The target is an esterase from Bdellovibrionota, possibly a single domain of it: MGIMSTKRIWFKDNLTIEAIEKWSANTMVDHLDMHITEIGEDFLRGDMPVDHRTVQPQRRLHGGASAALAETLGSIAANLTLNNETHVAFGQTLFCQHLRPGVSGRVSGVARPVHIGRTSQVWEINIETEEGKVVCSSRLTMAVVRK

The starting binder is a 126-residue nanobody: EVQLLESGGGEVQPGGSLRLSCAASGFTISKLPMSWYRQAPGKQREWVSTIQIRGRTSYAESVKGRFTISRDNAKNTLYLQMSSLRAEDTAVYYCAARDYSRPRSPDFDGPGFDYWGQGTLVTVKP

Computed backbone of the complex, before any changes:
């Protein structure tokens, strides 16, 4: 069984996780211990803990923490598709469906493009437990703006 | 063809140790996130541990501090070092890989992996 080739969507040829994580130092990403775990040809994956930093009063993953991870992954991915010397993308709308509790460990989000247009982009971000059960299903609309 | 072949299972006394191995072929083990899962008789399969592409590890609460996941990229082999074994650890252990280049629908509720081996039985005597 072979892995099917997919079209690469990123603007820069020499993209690394280290470079992306440097941009996130001393931000919410750092405070919530979010990490980029994989850059695929057409997706970005990251994770975030379920612990005292991200839980709500019943000690389950806060829906807002899921939303923060979804926004983070989708926004980074959107901007990685653009020449940031001329264009930038900003989050416009995030829609989240919170389907299952996050209980422990780390949750993993995967941002995949639904639409990469000239003036707008739509990203799907699914966030899962270590067992692969979907915690949050989301869509993020990004506005693409000339600098 | 992707294959994952587990070995190293057997019988052990409570408090004992075992090391499980998973030889991979058909892909490079460091290019996919790799996990161990287990299934006790009559129970649902549960996640045990994951090693990420860049080497960060994570563990189920029930095994944290007792189990260590690792890999040898030169041998294309994943390991699970188990210590302080308990009767509750008795299960068939599966090595698994997830290929995130394969998209899934938003409502997917199947297993958290794409490839898995046939498993190796670990029996911890009561």

The site lies mostly on the target's strands and adjoining loops. At the start, the binder's CDR2 loop meets target Ile17, Glu21, Glu38 and Arg45, while its framework meets target Glu130 and Glu131. In CDR3, binder Tyr100 rests on target Phe43, Arg45 and Val110, and binder Arg98 pairs with target Glu128. Numbering runs sequentially along each chain, following no antibody scheme.

All structures and outcomes here are computational predictions, not measurements.

## Design 1

Is D99F+S105V likely to make the binder stickier toward the target? No, likely far less sticky. Neither CDR3 residue has a steady target contact beforehand, and with both made hydrophobic the binder cannot be placed reliably. The contacts do not explain why.

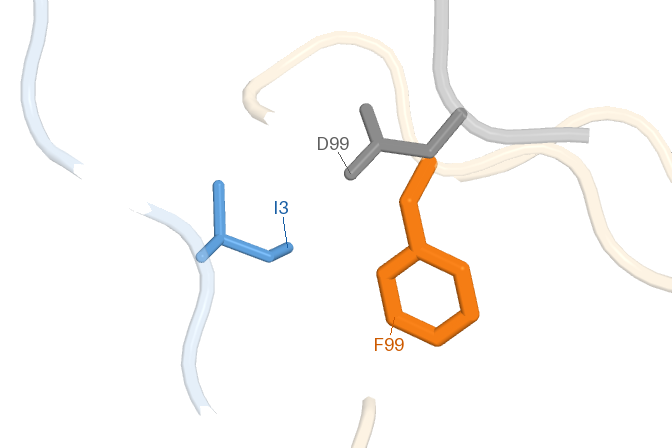
D99F laid onto the earlier pose near target Ile3, with the old side chain gray, the new one orange and the target blue. Throughout, dashed lines are the polar contacts of just the one model drawn; the text counts only contacts that most of the models share.

## Design 2

Is R56G+Y115E worth making? Probably not; binding is predicted to fall sharply. Removing binder Arg56 might ease repulsion from target Arg106, and binder Tyr115 has no steady partner, yet no dependable complex emerges. Glycine may loosen CDR2, or glutamate may disturb CDR3, but the effects cannot be separated.

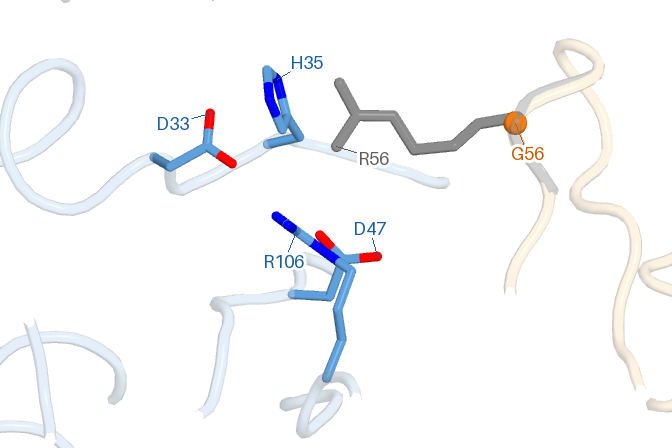
R56G laid onto the earlier pose, with target Asp33, His35, Asp47 and Arg106.

## Design 3

True or false: with R104I, the binder is no longer expected to bind as well as the running best? True, by a wide margin. Binder Arg104, in CDR3, only grazes target Glu124 and Asn126, but with isoleucine the docking becomes uncertain. A long, positive side chain may suit this acidic neighborhood.

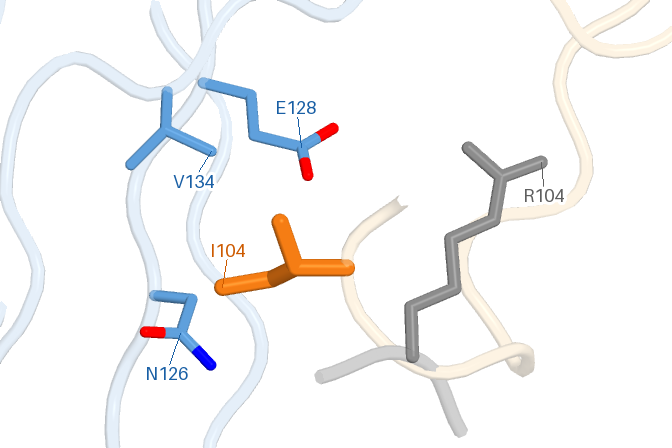
R104I with target Asn126, Glu128 and Val134.

## Design 4

Does D99F alone leave the predicted affinity intact? No, it drops steeply. The binder again has no trustworthy placement, so this edit is harmful even without S105V. Since binder Asp99 makes no steady target contact, its role may be to shape CDR3.

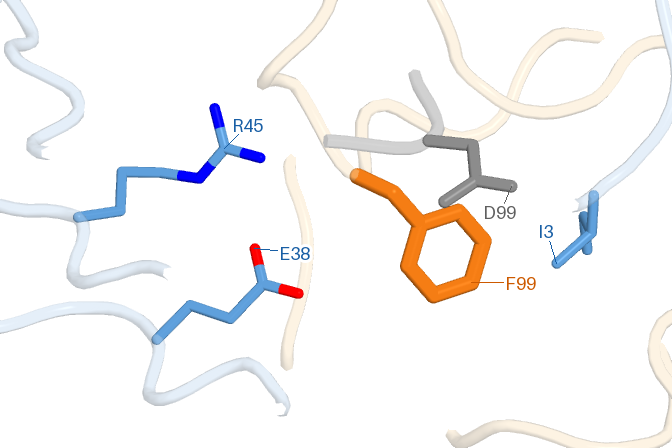
D99F with target Ile3, Glu38 and Arg45.

## Design 5

Is predicted binding enhanced by R54V+G112Q? Yes, it is enhanced, and this design replaces the starting binder as the running best.

In CDR2, binder Arg54 lies against target Ile17 and forms a salt bridge with target Glu21, whereas valine merely brushes Ile17. In CDR3, binder Gly112 shares a backbone hydrogen bond with target Glu131, while its replacement, glutamine, packs against target Gly132. The new packing may help, and an exposed salt bridge can be cheap to lose because water competes for both charges. Neither edit can take the credit alone.

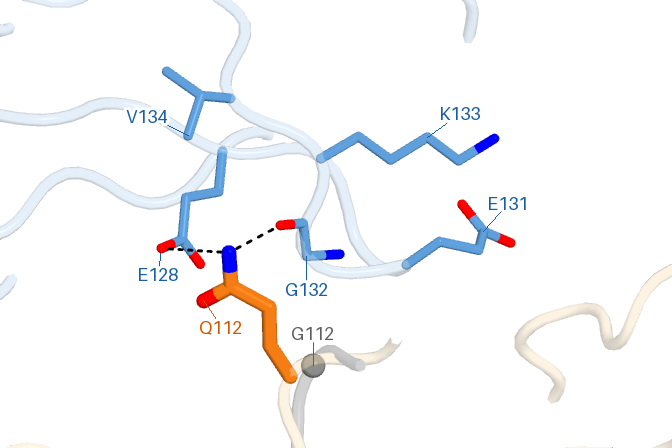
G112Q with target Glu128, Glu131, Gly132, Lys133 and Val134.

## Design 6

In which direction, if any, does P103W move predicted binding? Downward, a long way. Binder Pro103 touches target Arg112 only lightly, and with tryptophan no convincing pose is found. Proline restricts the backbone, so CDR3 may need that stiffness, or may lack room for a large ring.

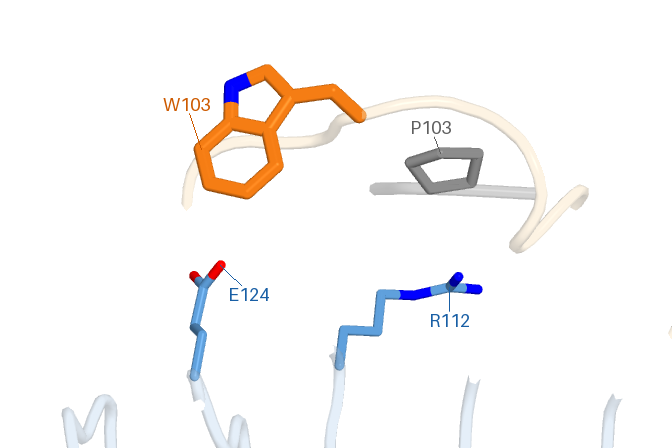
P103W with target Arg112 and Glu124.

## Design 7

Is S58H likely to make the binder stickier? Yes, likely stickier. Binder Ser58, in CDR2, scarcely reaches target Glu130. Histidine hydrogen-bonds to it and lies against target Arg106, plausibly because its ring offers both polar nitrogens and a flat face.

Elsewhere, binder Pro33 gains packing on target Arg45, binder Tyr37 on target Glu131, and binder Gln52 gains a hydrogen bond to target Asp47. The running best now carries R54V+S58H+G112Q.

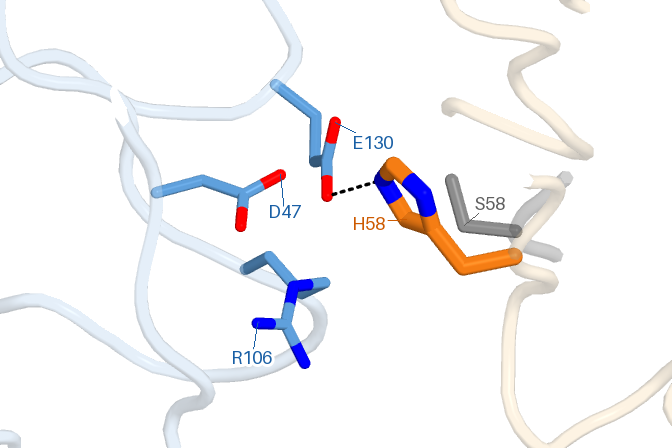
S58H with target Asp47, Arg106 and Glu130.

## Design 8

Would P111E be worth it? Probably not; a large fall in binding is predicted. Binder Pro111, in CDR3, nestles against target Glu131 and Lys133, while glutamate finds no lasting partner. The contacts just gained by binder Pro33, Tyr37 and Gln52 also disappear. Losing the ring probably costs both packing and loop shape, and the acidic target loop may repel the new charge.

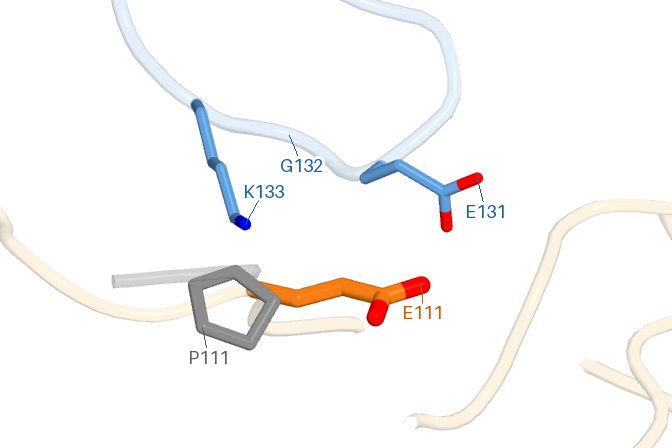
P111E with target Glu131, Gly132 and Lys133.

## Design 9

True or false: with V54Y+F108W, predicted binding falls short of the running best? True, it is weaker. Binder Tyr54 packs against target Ile17 and Thr37, reaching further than valine. In CDR3, binder Trp108 keeps phenylalanine's packing on target Leu99 and Val134 and its backbone hydrogen bond to Val134, and adds target Ser137.

However, binder Gln52 loses its bond to target Asp47, and binder Pro111 and Gln112 lose contacts with target Glu131. Extra bulk seems to buy local contact at the expense of the wider fit, though either edit could be responsible.

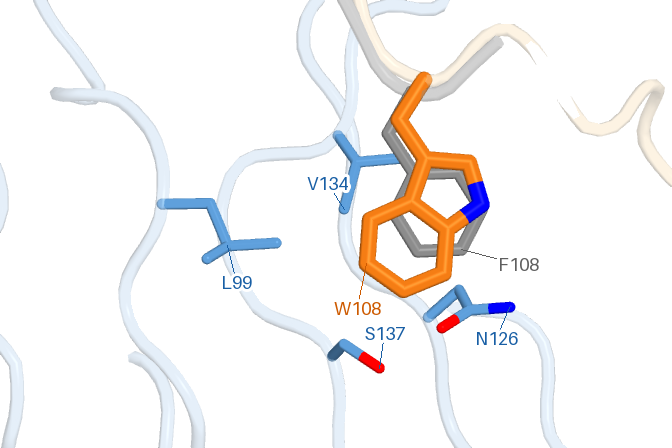
F108W with target Leu99, Asn126, Val134 and Ser137.

## Design 10

Does V54W leave the computed affinity intact? No, it drops. Tryptophan settles against target Ile17, which valine only skims, but binder Gln52 again loses its bond to target Asp47. A large residue here may nudge CDR2 out of position, which would fit the arginine and tyrosine designs too.

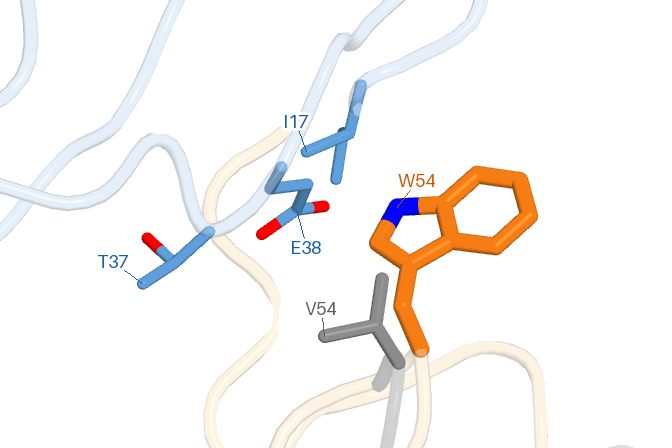
V54W with target Ile17, Thr37 and Glu38.

## Design 11

Is modelled binding enhanced by R104G+F108S? No, it is greatly diminished. In the running best, binder Arg104 does more than it does at the start: it forms a salt bridge with target Glu128, hydrogen-bonds to the backbone of target Gly132 and leans on target Val134. Glycine keeps none of this. Serine at binder position 108 gives up target Leu99 and Val134 for a faint touch on target Arg100.

The binder shifts, and the losses spread to a salt bridge that the running best makes between binder Arg56 and target Glu21. Both edits remove contacts, so their shares are unknown.

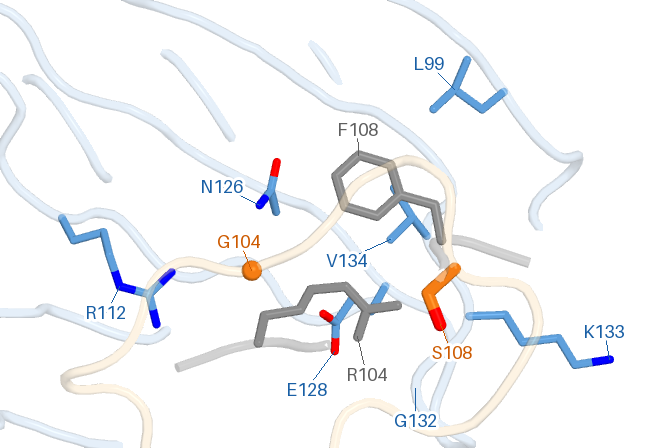
R104G+F108S with target residues including Leu99, Glu128, Gly132 and Val134.

## Design 12

Which way, if at all, does predicted binding move with F108M+P111Y? Downward: it deteriorates. Binder Met108 loses phenylalanine's hold on target Leu99 and Val134 and just grazes target Lys133. Binder Tyr111 keeps none of proline's packing.

Binder Arg56 trades target Glu21 for Asp47, coming close to the like charge of target Arg106. Binder Asp109 loses a salt bridge to target Arg100, and binder Gln112 its backbone bond to target Glu131. Shape seems to matter beyond hydrophobicity, although neither edit is tested alone.

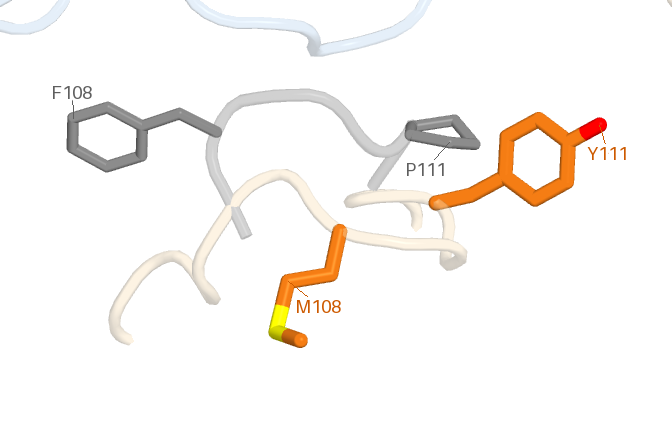
F108M+P111Y with the old binder laid onto the new pose and no target residue near enough to draw.

## Design 13

Is R98N likely to make the binder stickier? No, likely much less sticky. Binder Arg98 forms a salt bridge with target Glu128, and with asparagine the complex cannot be modelled with confidence. The short, neutral amide presumably lacks the reach and charge this position needs.

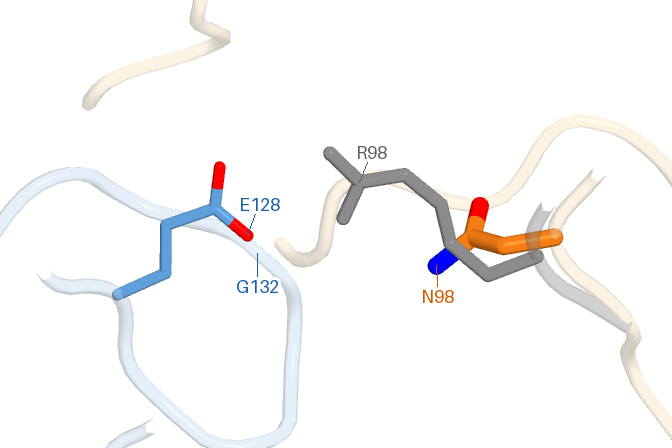
R98N laid onto the earlier pose, with target Glu128 and Gly132.

## Design 14

Is I53H worth a try? Probably not; binding is predicted to fall a great deal. Both side chains rest against target Glu38 from CDR2, so the local contact explains little. But binder Tyr37 and Pro111 lose their packing on target Glu131, and binder Gln52 its bond to target Asp47. The polar ring may seat the binder differently than branched isoleucine does.

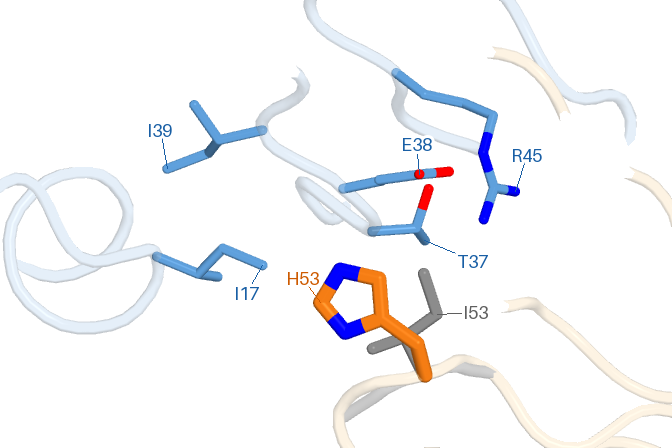
I53H with target Ile17, Thr37, Glu38, Ile39 and Arg45.

## Design 15

True or false: with R102Y, the binder is expected to bind less well than the running best? True, far less well. Binder Arg102, in CDR3, makes only glancing contact with target Arg112, yet tyrosine leaves the binder's placement in doubt. The contacts offer no explanation.

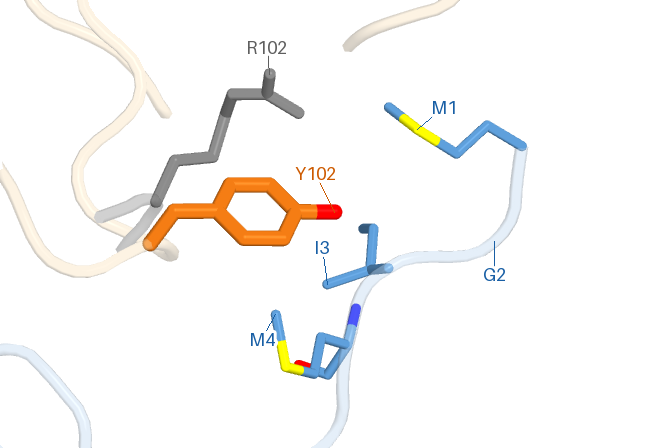
R102Y laid onto the earlier pose, with target Met1, Gly2, Ile3 and Met4.

## Design 16

Does R104Y leave the predicted affinity intact? No, it drops heavily. Binder Arg104 engages target Glu128, Gly132 and Val134, whereas the tyrosine design has no reliable pose. Tyrosine can pack and hydrogen-bond, but like isoleucine and glycine it lacks a positive charge, which may be the essential feature.

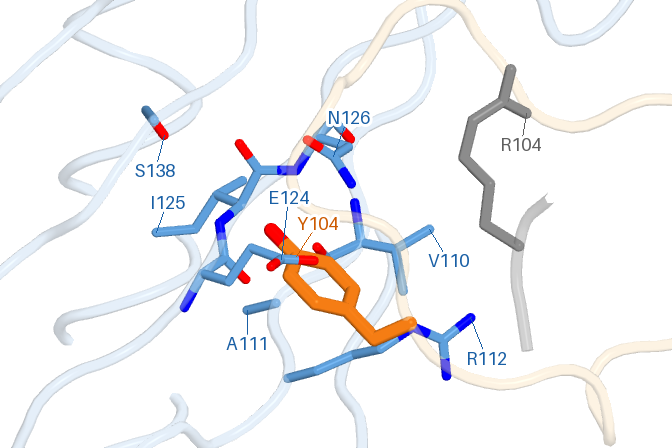
R104Y laid onto the earlier pose, with target residues including Val110, Arg112, Glu124 and Asn126.

## Design 17

Is computed binding enhanced by Q52N? No, it is sharply diminished. Binder Gln52, in CDR2, sits against target Thr37 and hydrogen-bonds to target Arg45 and Asp47. Asparagine, one carbon shorter, hardly reaches Thr37 and Arg45.

New contacts appear, including a hydrogen bond from binder Tyr100 to target Arg45, but binder Pro33, Tyr37 and Arg56 lose others. Because the amide group is unchanged, length is the likely cause.

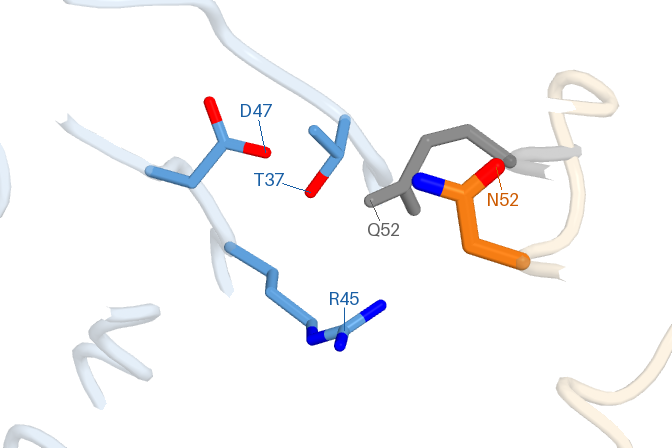
Q52N with target Thr37, Arg45 and Asp47.

## What the target wants

The best design overall is design 7, carrying R54V+S58H+G112Q. Its interface is modelled with confidence, and it is predicted to bind far better than the starting binder.

Its sequence is: EVQLLESGGGEVQPGGSLRLSCAASGFTISKLPMSWYRQAPGKQREWVSTIQIVGRTHYAESVKGRFTISRDNAKNTLYLQMSSLRAEDTAVYYCAARDYSRPRSPDFDGPQFDYWGQGTLVTVKP

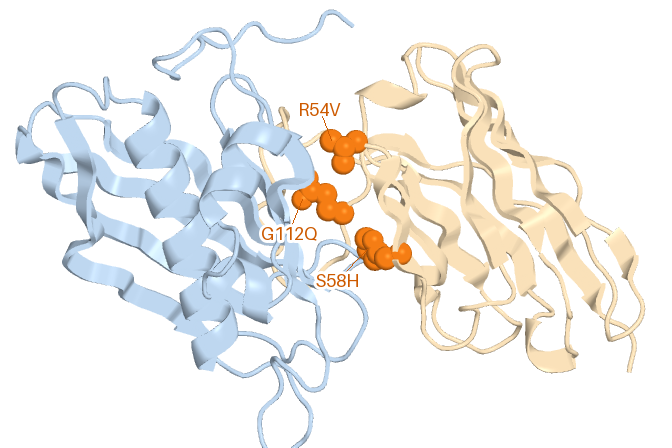
The whole final complex, with the target pale blue, the binder pale orange and the side chains changed by R54V+S58H+G112Q as orange spheres.

The predictions favor a CDR3 that matches both the charge and the shape of the target stretch from Glu128 to Val134. That means arginines at binder positions 98 and 104 for target Glu128, phenylalanine at 108 for target Leu99 and Val134, and proline at 111 for target Glu131 and Lys133. Binder Tyr100 covers the patch around target Phe43, and framework Tyr37 and Trp47 meet the target's Glu130 loop, though no edit tests them.

In CDR2, they favor glutamine's reach at binder position 52, isoleucine at 53, and histidine at 58 to span target Arg106 and Glu130. Binder Val54 and Gln112 are supported as a pair.

They disfavor bulky rings at binder position 54, shortening binder Gln52, and removing the positive charges facing target Glu128. They also disfavor aromatic replacements for binder Asp99, Arg102 and Pro103, which make little contact with the target but may hold CDR3 in shape.